Designing a minibinder against a bacterial toxin

The target is a bacterial toxin with this sequence: MAKFVLSPQAQKSLTQIQRYTFENYGKQQTSLYLNGLRKRMQQLAKSPLDGKPRSEIKTGYYSYYERRHTIYYRIRDTHIDIIDILHQSMEPDRHL

The starting minibinder has this sequence: MKKKVKKALKEFVKEVEKIIKSGKIDLDKVFDSFMELMDELIELGKKADEKKKKLKEFGDVLVEYAEGKLPLSELIKRYEELKKFFKNN

Here is the predicted structure of the unmutated complex.
């Protein structure tokens, strides 16, 4: 059974995304957005090669763009590790 | 109203009017246009605060409609109120 594991930084980023979306988009839209991110990470755990290789950042890194954020992850033997979730405006080299 | 806001507003209006015409909601598409418009309003800063508040409230209305908790007639009423607010402000 394929799983994803959130890094400590990815957990922090999700909390910040929840706060930002609540303040700017509203309560129900926050649930919709975060559920979408979670479902995408579940899908990537099942099909890890659906993302884009990002070896220019670091060997073994992959990314997937979901609406306003990009999910960065590594493929492990039995799961994927979610490295971070960055807003589309953020430079990955500065934040990973 | 700024050029980017007007463009984003037109796209959002187009998506909402598709829902009203058909009674069917593609929540992902209308939510994408909602976020685009909201992002443009956020860039305008505090002077767009009331527009952001009204749009945020209408976003809740769209989700309620998608969940079957709101009749189409109420969606239309709330949409016309939003349109009037954006026209007058």
């Amino acid at each position: 059974m394929a799983k994803f594991v959130l890094s400590p930084q990815a957990q922090k980023s999700l909390t910040q995304i929840q706060r930002y979306t609540f303040e700017n988009y509203g309560k129900q839209q926050t649930s919709l957005y975060l559920n979408g991110l979670r479902k995408r990470m579940q899908q990537l755990a099942k099909s890890p090669l659906d993302g884009k290789p990002r070896s220019e950042i670091k060997t073994g890194y992959y990314s997937y763009y979901e609406r306003r954020h990009t999910i960065y992850y590594r493929i492990r033997d039995t799961h994927i590790d979610i490295i971070d979730i960055l807003h589309q405006s953020m430079e990955p080299d500065r934040h990973l | 109203m700024k050029k980017k806001v007007k463009k984003a507003l037109k796209e959002f209006v187009k998506e909402v009017e598709k829902i009203i015409k058909s009674g069917k909601i593609d929540l992902d598409k209308v939510f994408d246009s909602f976020m685009e418009l909201m992002d443009e309003l956020i860039e305008l800063g505090k002077k767009a605060d009331e527009k952001k508040k009204k749009l945020k409230e209408f976003g809740d209305v769209l989700v309620e409609y998608a969940e079957g908790k709101l009749p189409l007639s109420e969606l239309i009423k709330r949409y016309e109120e939003l349109k009037k607010f954006f026209k007058n402000n």

All structures and binding outcomes here are computed predictions, not measurements.

What happens when the starting binder receives D to E at position 28, M to Y at position 38 and K to N at position 56?

The combination is predicted to impair binding. Originally, binder D28 forms a salt bridge with target R67, and binder M38 rests against target Y25. Binder K56 reaches from helix 3 to target E23, N24, Y25 and Q29. A shorter asparagine might lose that reach, but the variant cannot be placed reliably, so the cause is uncertain. The starting design remains the current lead.

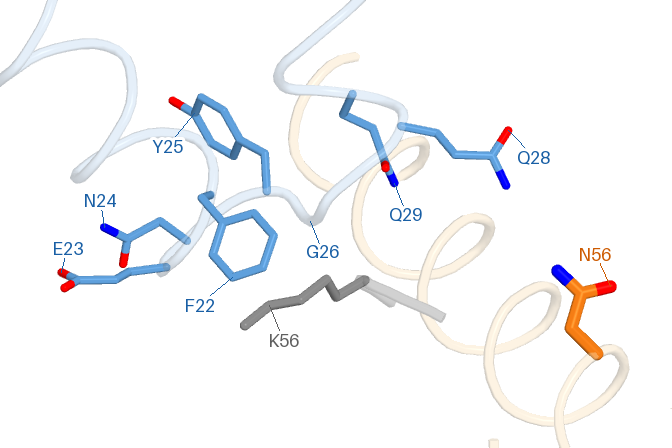
K to N at position 56, overlaid on the earlier pose, with the old side chain gray, the new one orange and target residues, including E23, N24 and Y25, blue. Only one of the repeated predictions is pictured each time, with dashes for its possible hydrogen bonds; the text follows the consensus of the predictions, so the two can differ.

How does F to Y at position 34 fare alone?

It is predicted to be deleterious and is not kept. Binder F34, on helix 2, lies against target Y25 and Q29. Tyrosine adds only a hydroxyl, and this trial yields no dependable complex to show what that group does.

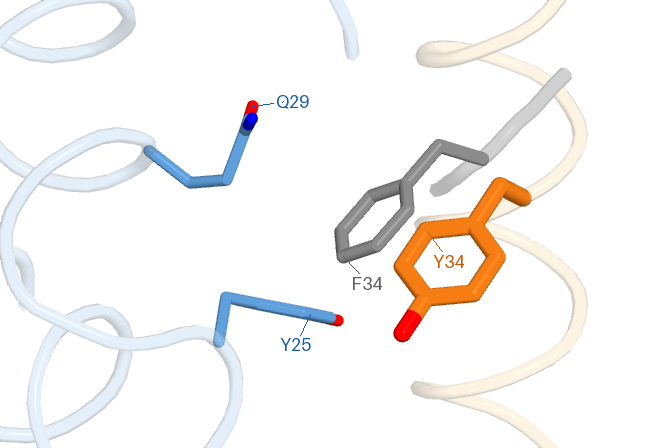
F to Y at position 34, beside target Y25 and Q29.

What follows from F to W at position 31, D to E at position 32, F to G at position 34 and E to H at position 64?

The predicted effect is negative, so the current lead stands. Binder F31 sits among target Q29, L32, Y33 and R67, binder D32 pairs with that arginine, and binder E64 only grazes target Q28. The new contacts are uncertain. Tryptophan may crowd its site and glycine may loosen helix 2, but their effects cannot be separated.

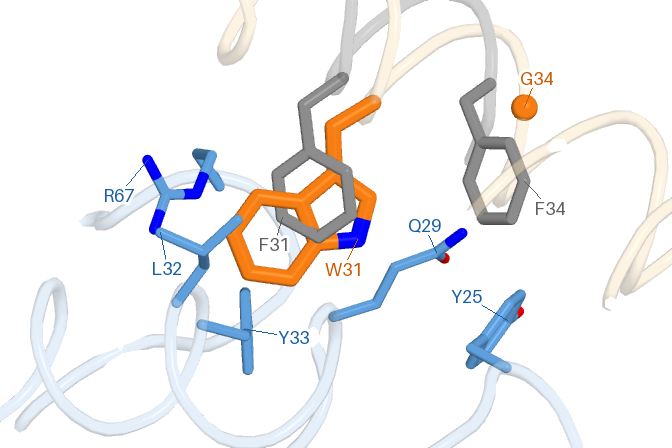
F to W at position 31 and F to G at position 34, with target Y25, Q29, L32, Y33 and R67.

What is the effect of F to Q at position 31, P to S at position 71 and F to V at position 85?

Together they are predicted to improve binding, and all three enter the current lead. Where phenylalanine offered packing, binder Q31 hydrogen bonds to target R67 and to target Q29, including its backbone, while still touching target L32. Binder G59 takes over from K56 in making a backbone hydrogen bond to target Q29, and binder M35 loses contact with target R67. Positions 71 and 85 have no consistent target contact before or after. Glutamine's fit to its polar neighbors is thus a plausible explanation, though this trial does not isolate it.

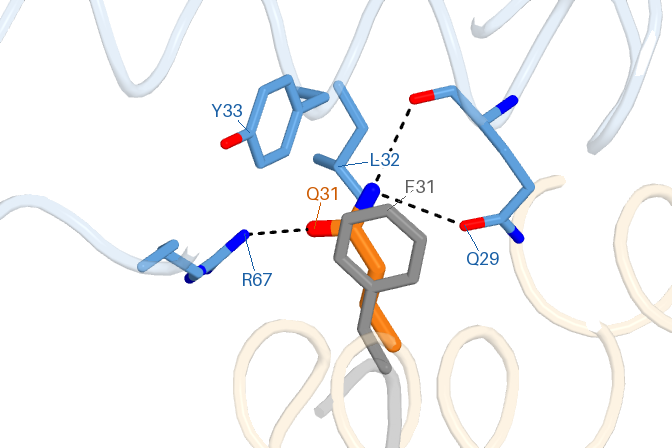
F to Q at position 31, among target Q29, L32, Y33 and R67.

With Q31 in the binder, what does F to Y at position 34 do?

It is predicted to be strongly deleterious and is dropped. The phenylalanine it replaces still leans on target Y25 and Q29. With no trustworthy placement for the variant, the contacts do not explain the loss.

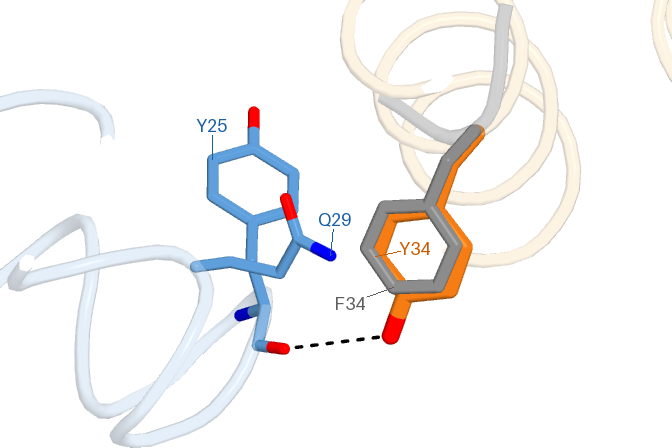
F to Y at position 34, next to target Y25 and Q29.

How does the binder respond to Q to M at position 31?

This replacement is predicted to impair binding, so glutamine stays. Methionine is similar in length but lacks the amide that hydrogen bonds to target Q29 and R67. Its own contacts are unresolved, but the result suggests that filling the space is not enough.

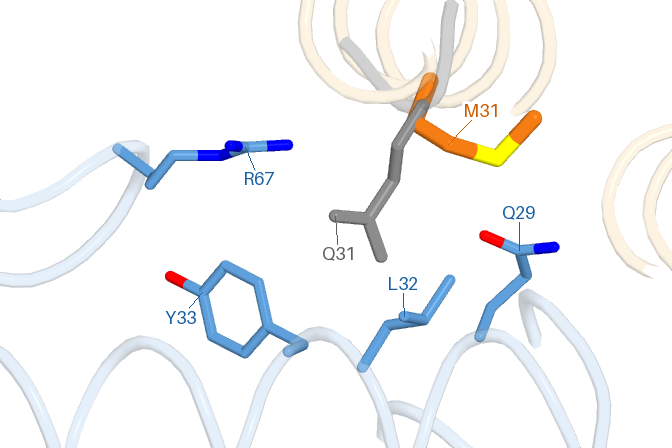
Q to M at position 31, with target Q29, L32, Y33 and R67.

What comes of M to F at position 35, D to E at position 39 and D to P at position 60?

The predicted effect is strongly negative, and none is retained. Binder M35 nestles among target Y25, Y33 and R68, while binder D39 hydrogen bonds to target Y25 and forms a salt bridge with target R68. Binder D60 touches target Q28. No reliable complex emerges, leaving a rigid ring, a longer acid and a proline within helix 3 all as possible causes.

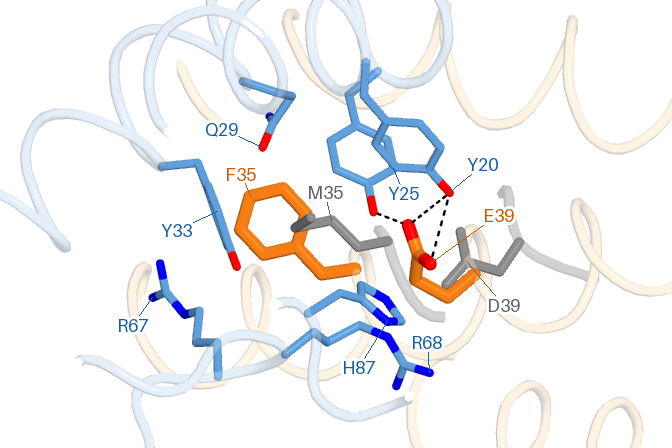
M to F at position 35 and D to E at position 39, near target Y25, Y33, R67 and R68.

What about D to W at position 32, M to V at position 38, D to V at position 39 and G to Q at position 59?

This set is predicted to impair binding severely and is discarded. It removes acids that pair with target R67 and R68, shortens a side chain lying on target Y25, and adds bulk where the binder backbone meets target Q29. Lost charge pairing may contribute, although the variant's placement is too uncertain to tell.

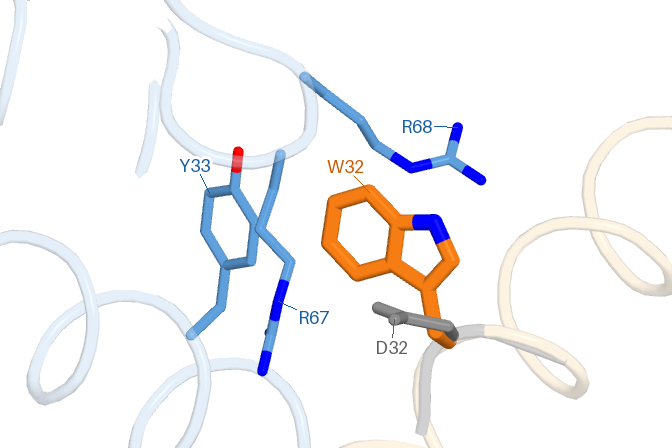
D to W at position 32, overlaid on the earlier pose, with target Y33, R67 and R68.

How do M to K at position 35, I to Y at position 42, G to Y at position 59 and D to S at position 60 fare together?

They are predicted to be highly deleterious, leaving the current lead unchanged. Binder I42 and D60 had touched target N24 and Q28, respectively, and the new contacts are unknown. Lysine at position 35 would bring positive charge near target R68, and tyrosine at position 59 could obstruct the close approach to target Q29.

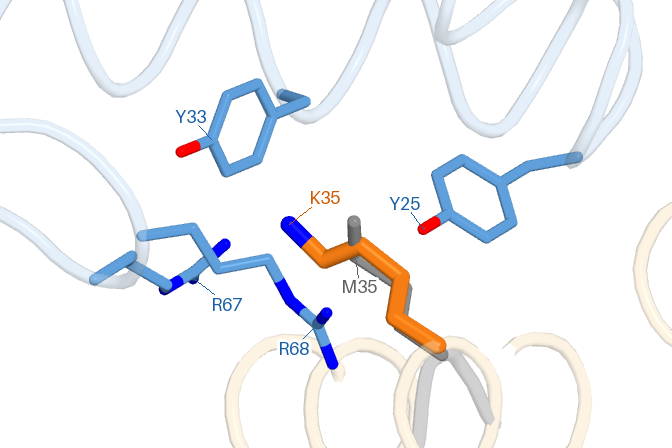
M to K at position 35, overlaid on the earlier pose, with target Y25, Y33, R67 and R68.

What results from Q to Y at position 31, F to H at position 34 and I to S at position 42?

A large negative effect is predicted, and the set is dropped. The binder gives up the amide that engages target Q29 and R67, and the hydrophobic groups against target Y25 and N24 become polar. Without a credible bound structure, the loss cannot be assigned among them.

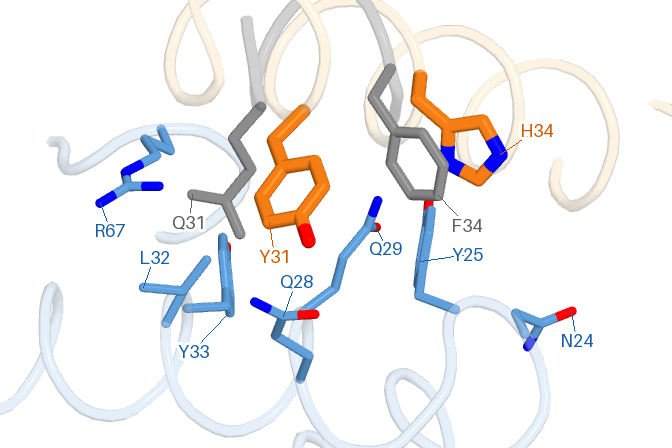
Q to Y at position 31 and F to H at position 34, near target Y25, Q29, L32 and R67.

What does F to A at position 34 do?

It is predicted to be roughly neutral, and the current lead keeps phenylalanine. Alanine loses the ring's packing against target Y25 and Q29. Binder Q31 also loses its hydrogen bonds to target Q29, and binder L27 leaves target L32. In exchange, binder D32 touches target R68, binder M35 makes a backbone hydrogen bond to target Y25, and binder E36 hydrogen bonds to target Q88. These gains may offset the losses.

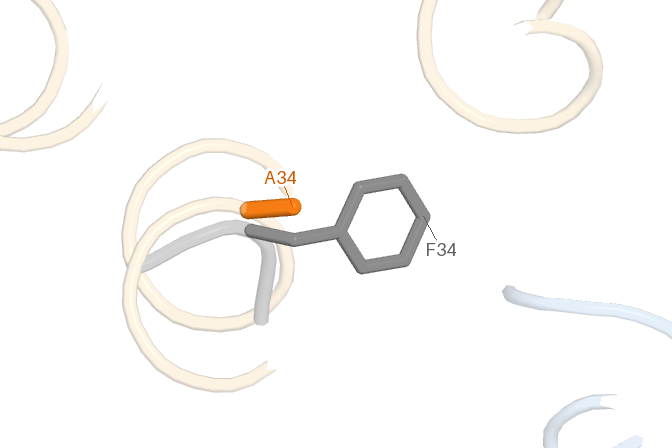
F to A at position 34, with the old binder overlaid on the new pose and no target residue near enough to draw.

How does D to E at position 28 fare on its own?

It is predicted to be beneficial and joins the current lead. Glutamate keeps the salt bridge to target R67 and, being a carbon longer, also lies against that arginine, which may outweigh its closeness to the like charge of target E66. Elsewhere, binder K56 gains contact with target G26, and binder D39 loses its packing against target Y25. The same replacement appeared in the first trial, so a losing set can contain a change that proves useful elsewhere.

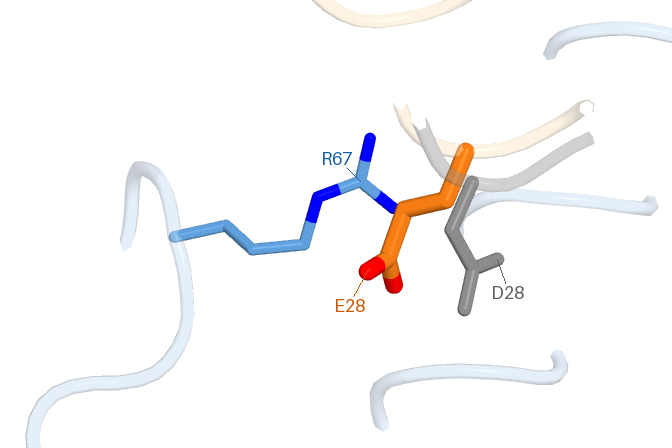
D to E at position 28, beside target R67.

What happens with L to E at position 27, F to H at position 34, D to F at position 39 and E to A at position 67?

The set is predicted to impair binding greatly and is not adopted. It puts a charge where binder L27 meets the hydrophobic target L32, alters the ring beside target Q29, and removes the acid that engages target Y25 and R68. Binder E67 only brushes target Q28, so the other changes seem likelier causes, but the new arrangement is unresolved.

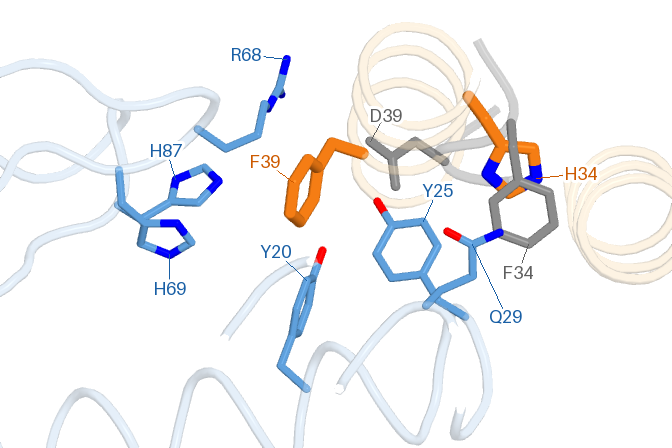
D to F at position 39 and F to H at position 34, near target Y25, Q29 and R68.

What is the effect of L to I at position 27?

The predicted effect is positive, and isoleucine is carried forward. Both isomers contact target L32, and binder Q31 now also touches target Y33. The different branching may adjust the local fit while keeping a hydrophobic partner for the target's leucine.

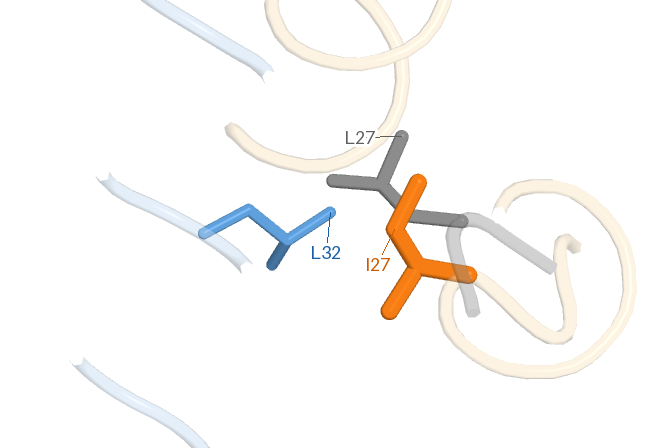
L to I at position 27, beside target L32.

What follows from I to V at position 19, Q to F at position 31, F to Y at position 34 and V to I at position 85?

This combination is predicted to be strongly deleterious, and the current lead holds. Binder I19 and V85 have no lasting target contact, whereas binder Q31 and F34 both meet target Q29. Losing glutamine's hydrogen bonds is a reasonable suspect, though no dependable complex confirms it.

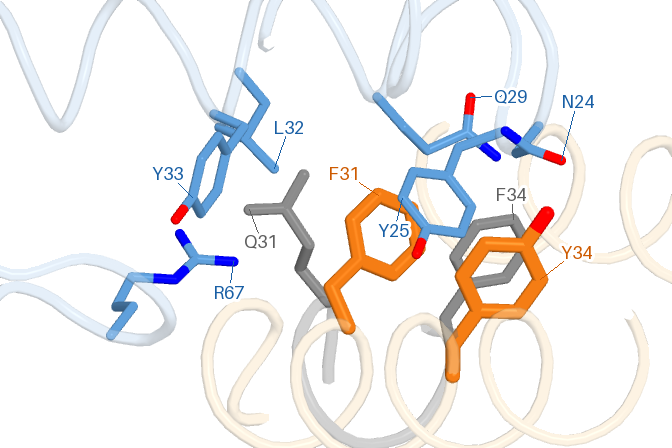
Q to F at position 31 and F to Y at position 34, near target Y25, Q29, Y33 and R67.

Now that the binder carries I27 and E28, how does F to Y at position 34 fare?

It is predicted to impair binding sharply and is left out. Tyrosine preserves the packing against target Y25 and Q29 and adds a hydrogen bond to the backbone of target Y25. Binder D39 also regains packing on that residue. However, binder K56 loses its hydrogen bond to the backbone of target E23 and its contacts with target Y25 and G26. The local gain may come at a greater cost nearby.

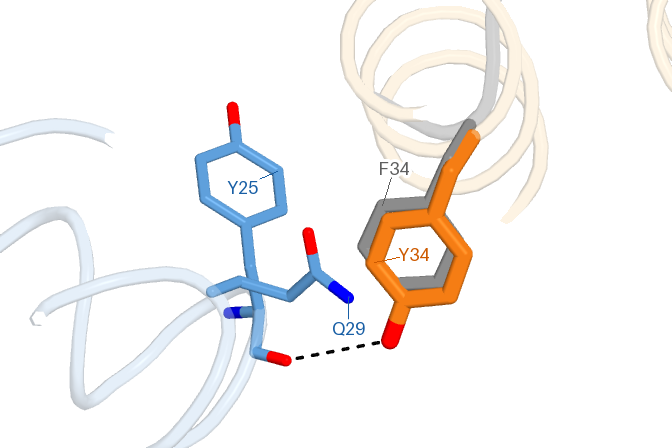
F to Y at position 34, with target Y25 and Q29.

What comes of E to D at position 28, Q to F at position 31, D to Y at position 39 and G to K at position 59?

The predicted effect is strongly negative, so none is kept. Positions 28 and 31, both facing target R67, revert to their starting residues. Tyrosine cannot supply the salt bridge to target R68, and lysine adds bulk near target Q29. Any of these could matter, as the variant has no reliable placement.

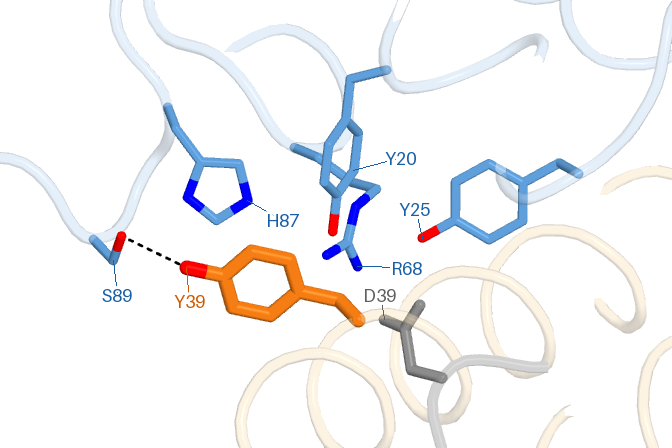
D to Y at position 39, near target Y20, Y25 and R68.

What results from F to Y at position 34, I to M at position 42, E to K at position 43 and E to D at position 64?

The set is predicted to improve binding, and all four enter the current lead. Binder Y34 again hydrogen bonds to the backbone of target Y25. Binder M42 reaches target Y25 as well as N24, which isoleucine already touched, and binder D64 gains a hydrogen bond to target Q28. Position 43 makes no consistent target contact either way. This time binder K56 loses only its contact with target G26. Since tyrosine alone was deleterious, its companions may accommodate it or simply outweigh it.

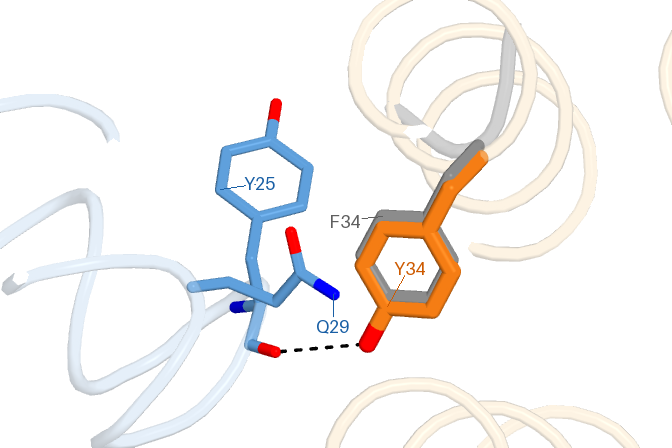
F to Y at position 34, alongside target Y25 and Q29.

What does Q to F at position 31 do in this background?

It is predicted to be highly deleterious, and glutamine is retained. Phenylalanine contacts the same target residues, Q29, L32, Y33 and R67, but without hydrogen bonding. Binder G59 loses its backbone hydrogen bond to target Q29, while binder Y34 and K56 gain hydrogen bonds to that residue. Binder E28 trades packing on target R67 for a salt bridge and no longer sits close to target E66. These adjustments apparently fail to compensate, and this single replacement supports the importance of glutamine's amide.

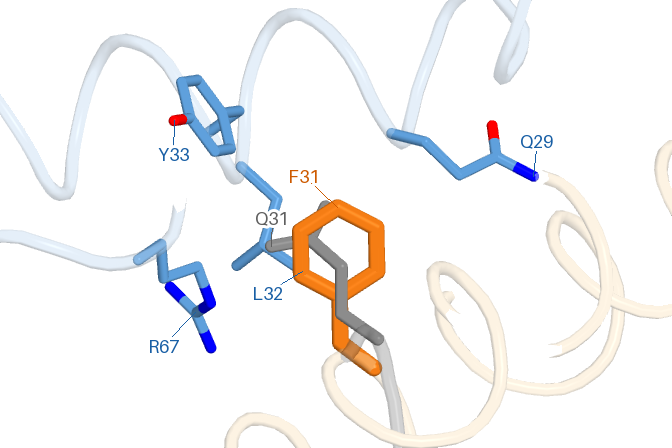
Q to F at position 31, among target Q29, L32, Y33 and R67.

The best design overall, predicted to bind far better than the start, is: MKKKVKKALKEFVKEVEKIIKSGKIDIEKVQDSYMELMDELMKLGKKADEKKKKLKEFGDVLVDYAEGKLSLSELIKRYEELKKVFKNN

It carries I27, E28, Q31, Y34, M42, K43, D64, S71 and V85, and its interface is modelled with confidence.

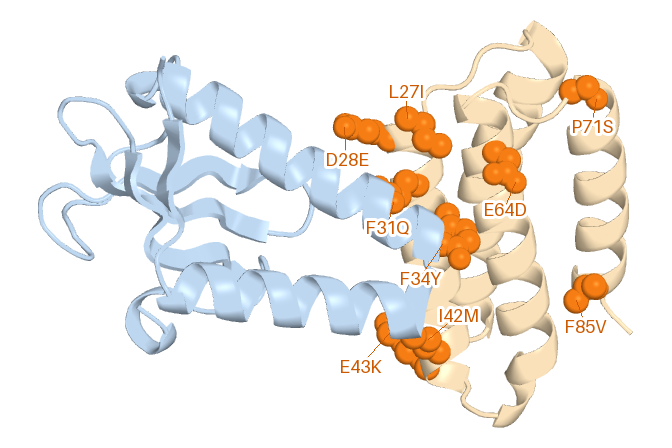
The whole final complex, with the target pale blue, the binder pale orange and side chains that differ from the start as orange spheres.

The predictions favor a binder whose helix 2 combines polar pairing with hydrophobic packing. The clearest preference is glutamine at position 31, hydrogen bonding to target Q29 and R67. Single replacements also support isoleucine at position 27 against target L32 and glutamate at position 28 against target R67. The best design keeps acids at positions 32, 36 and 39 for target loop residues R67 and R68, and sets methionines at positions 35, 38 and 42 around target Y25. On helix 3, binder K56 meets target E23 through Y25, binder G59 approaches target Q29, and binder D60, V63 and D64 meet target Q28. Support for these further positions comes only from contacts or grouped replacements.

The predictions disfavor methionine or aromatic rings at position 31, along with combinations that replace binder D39 or M35, enlarge binder G59 or put proline in helix 3. Position 34 depends on context: alanine is roughly neutral where tried, while tyrosine is unfavorable alone and appears in an improved design only alongside binder M42, K43 and D64.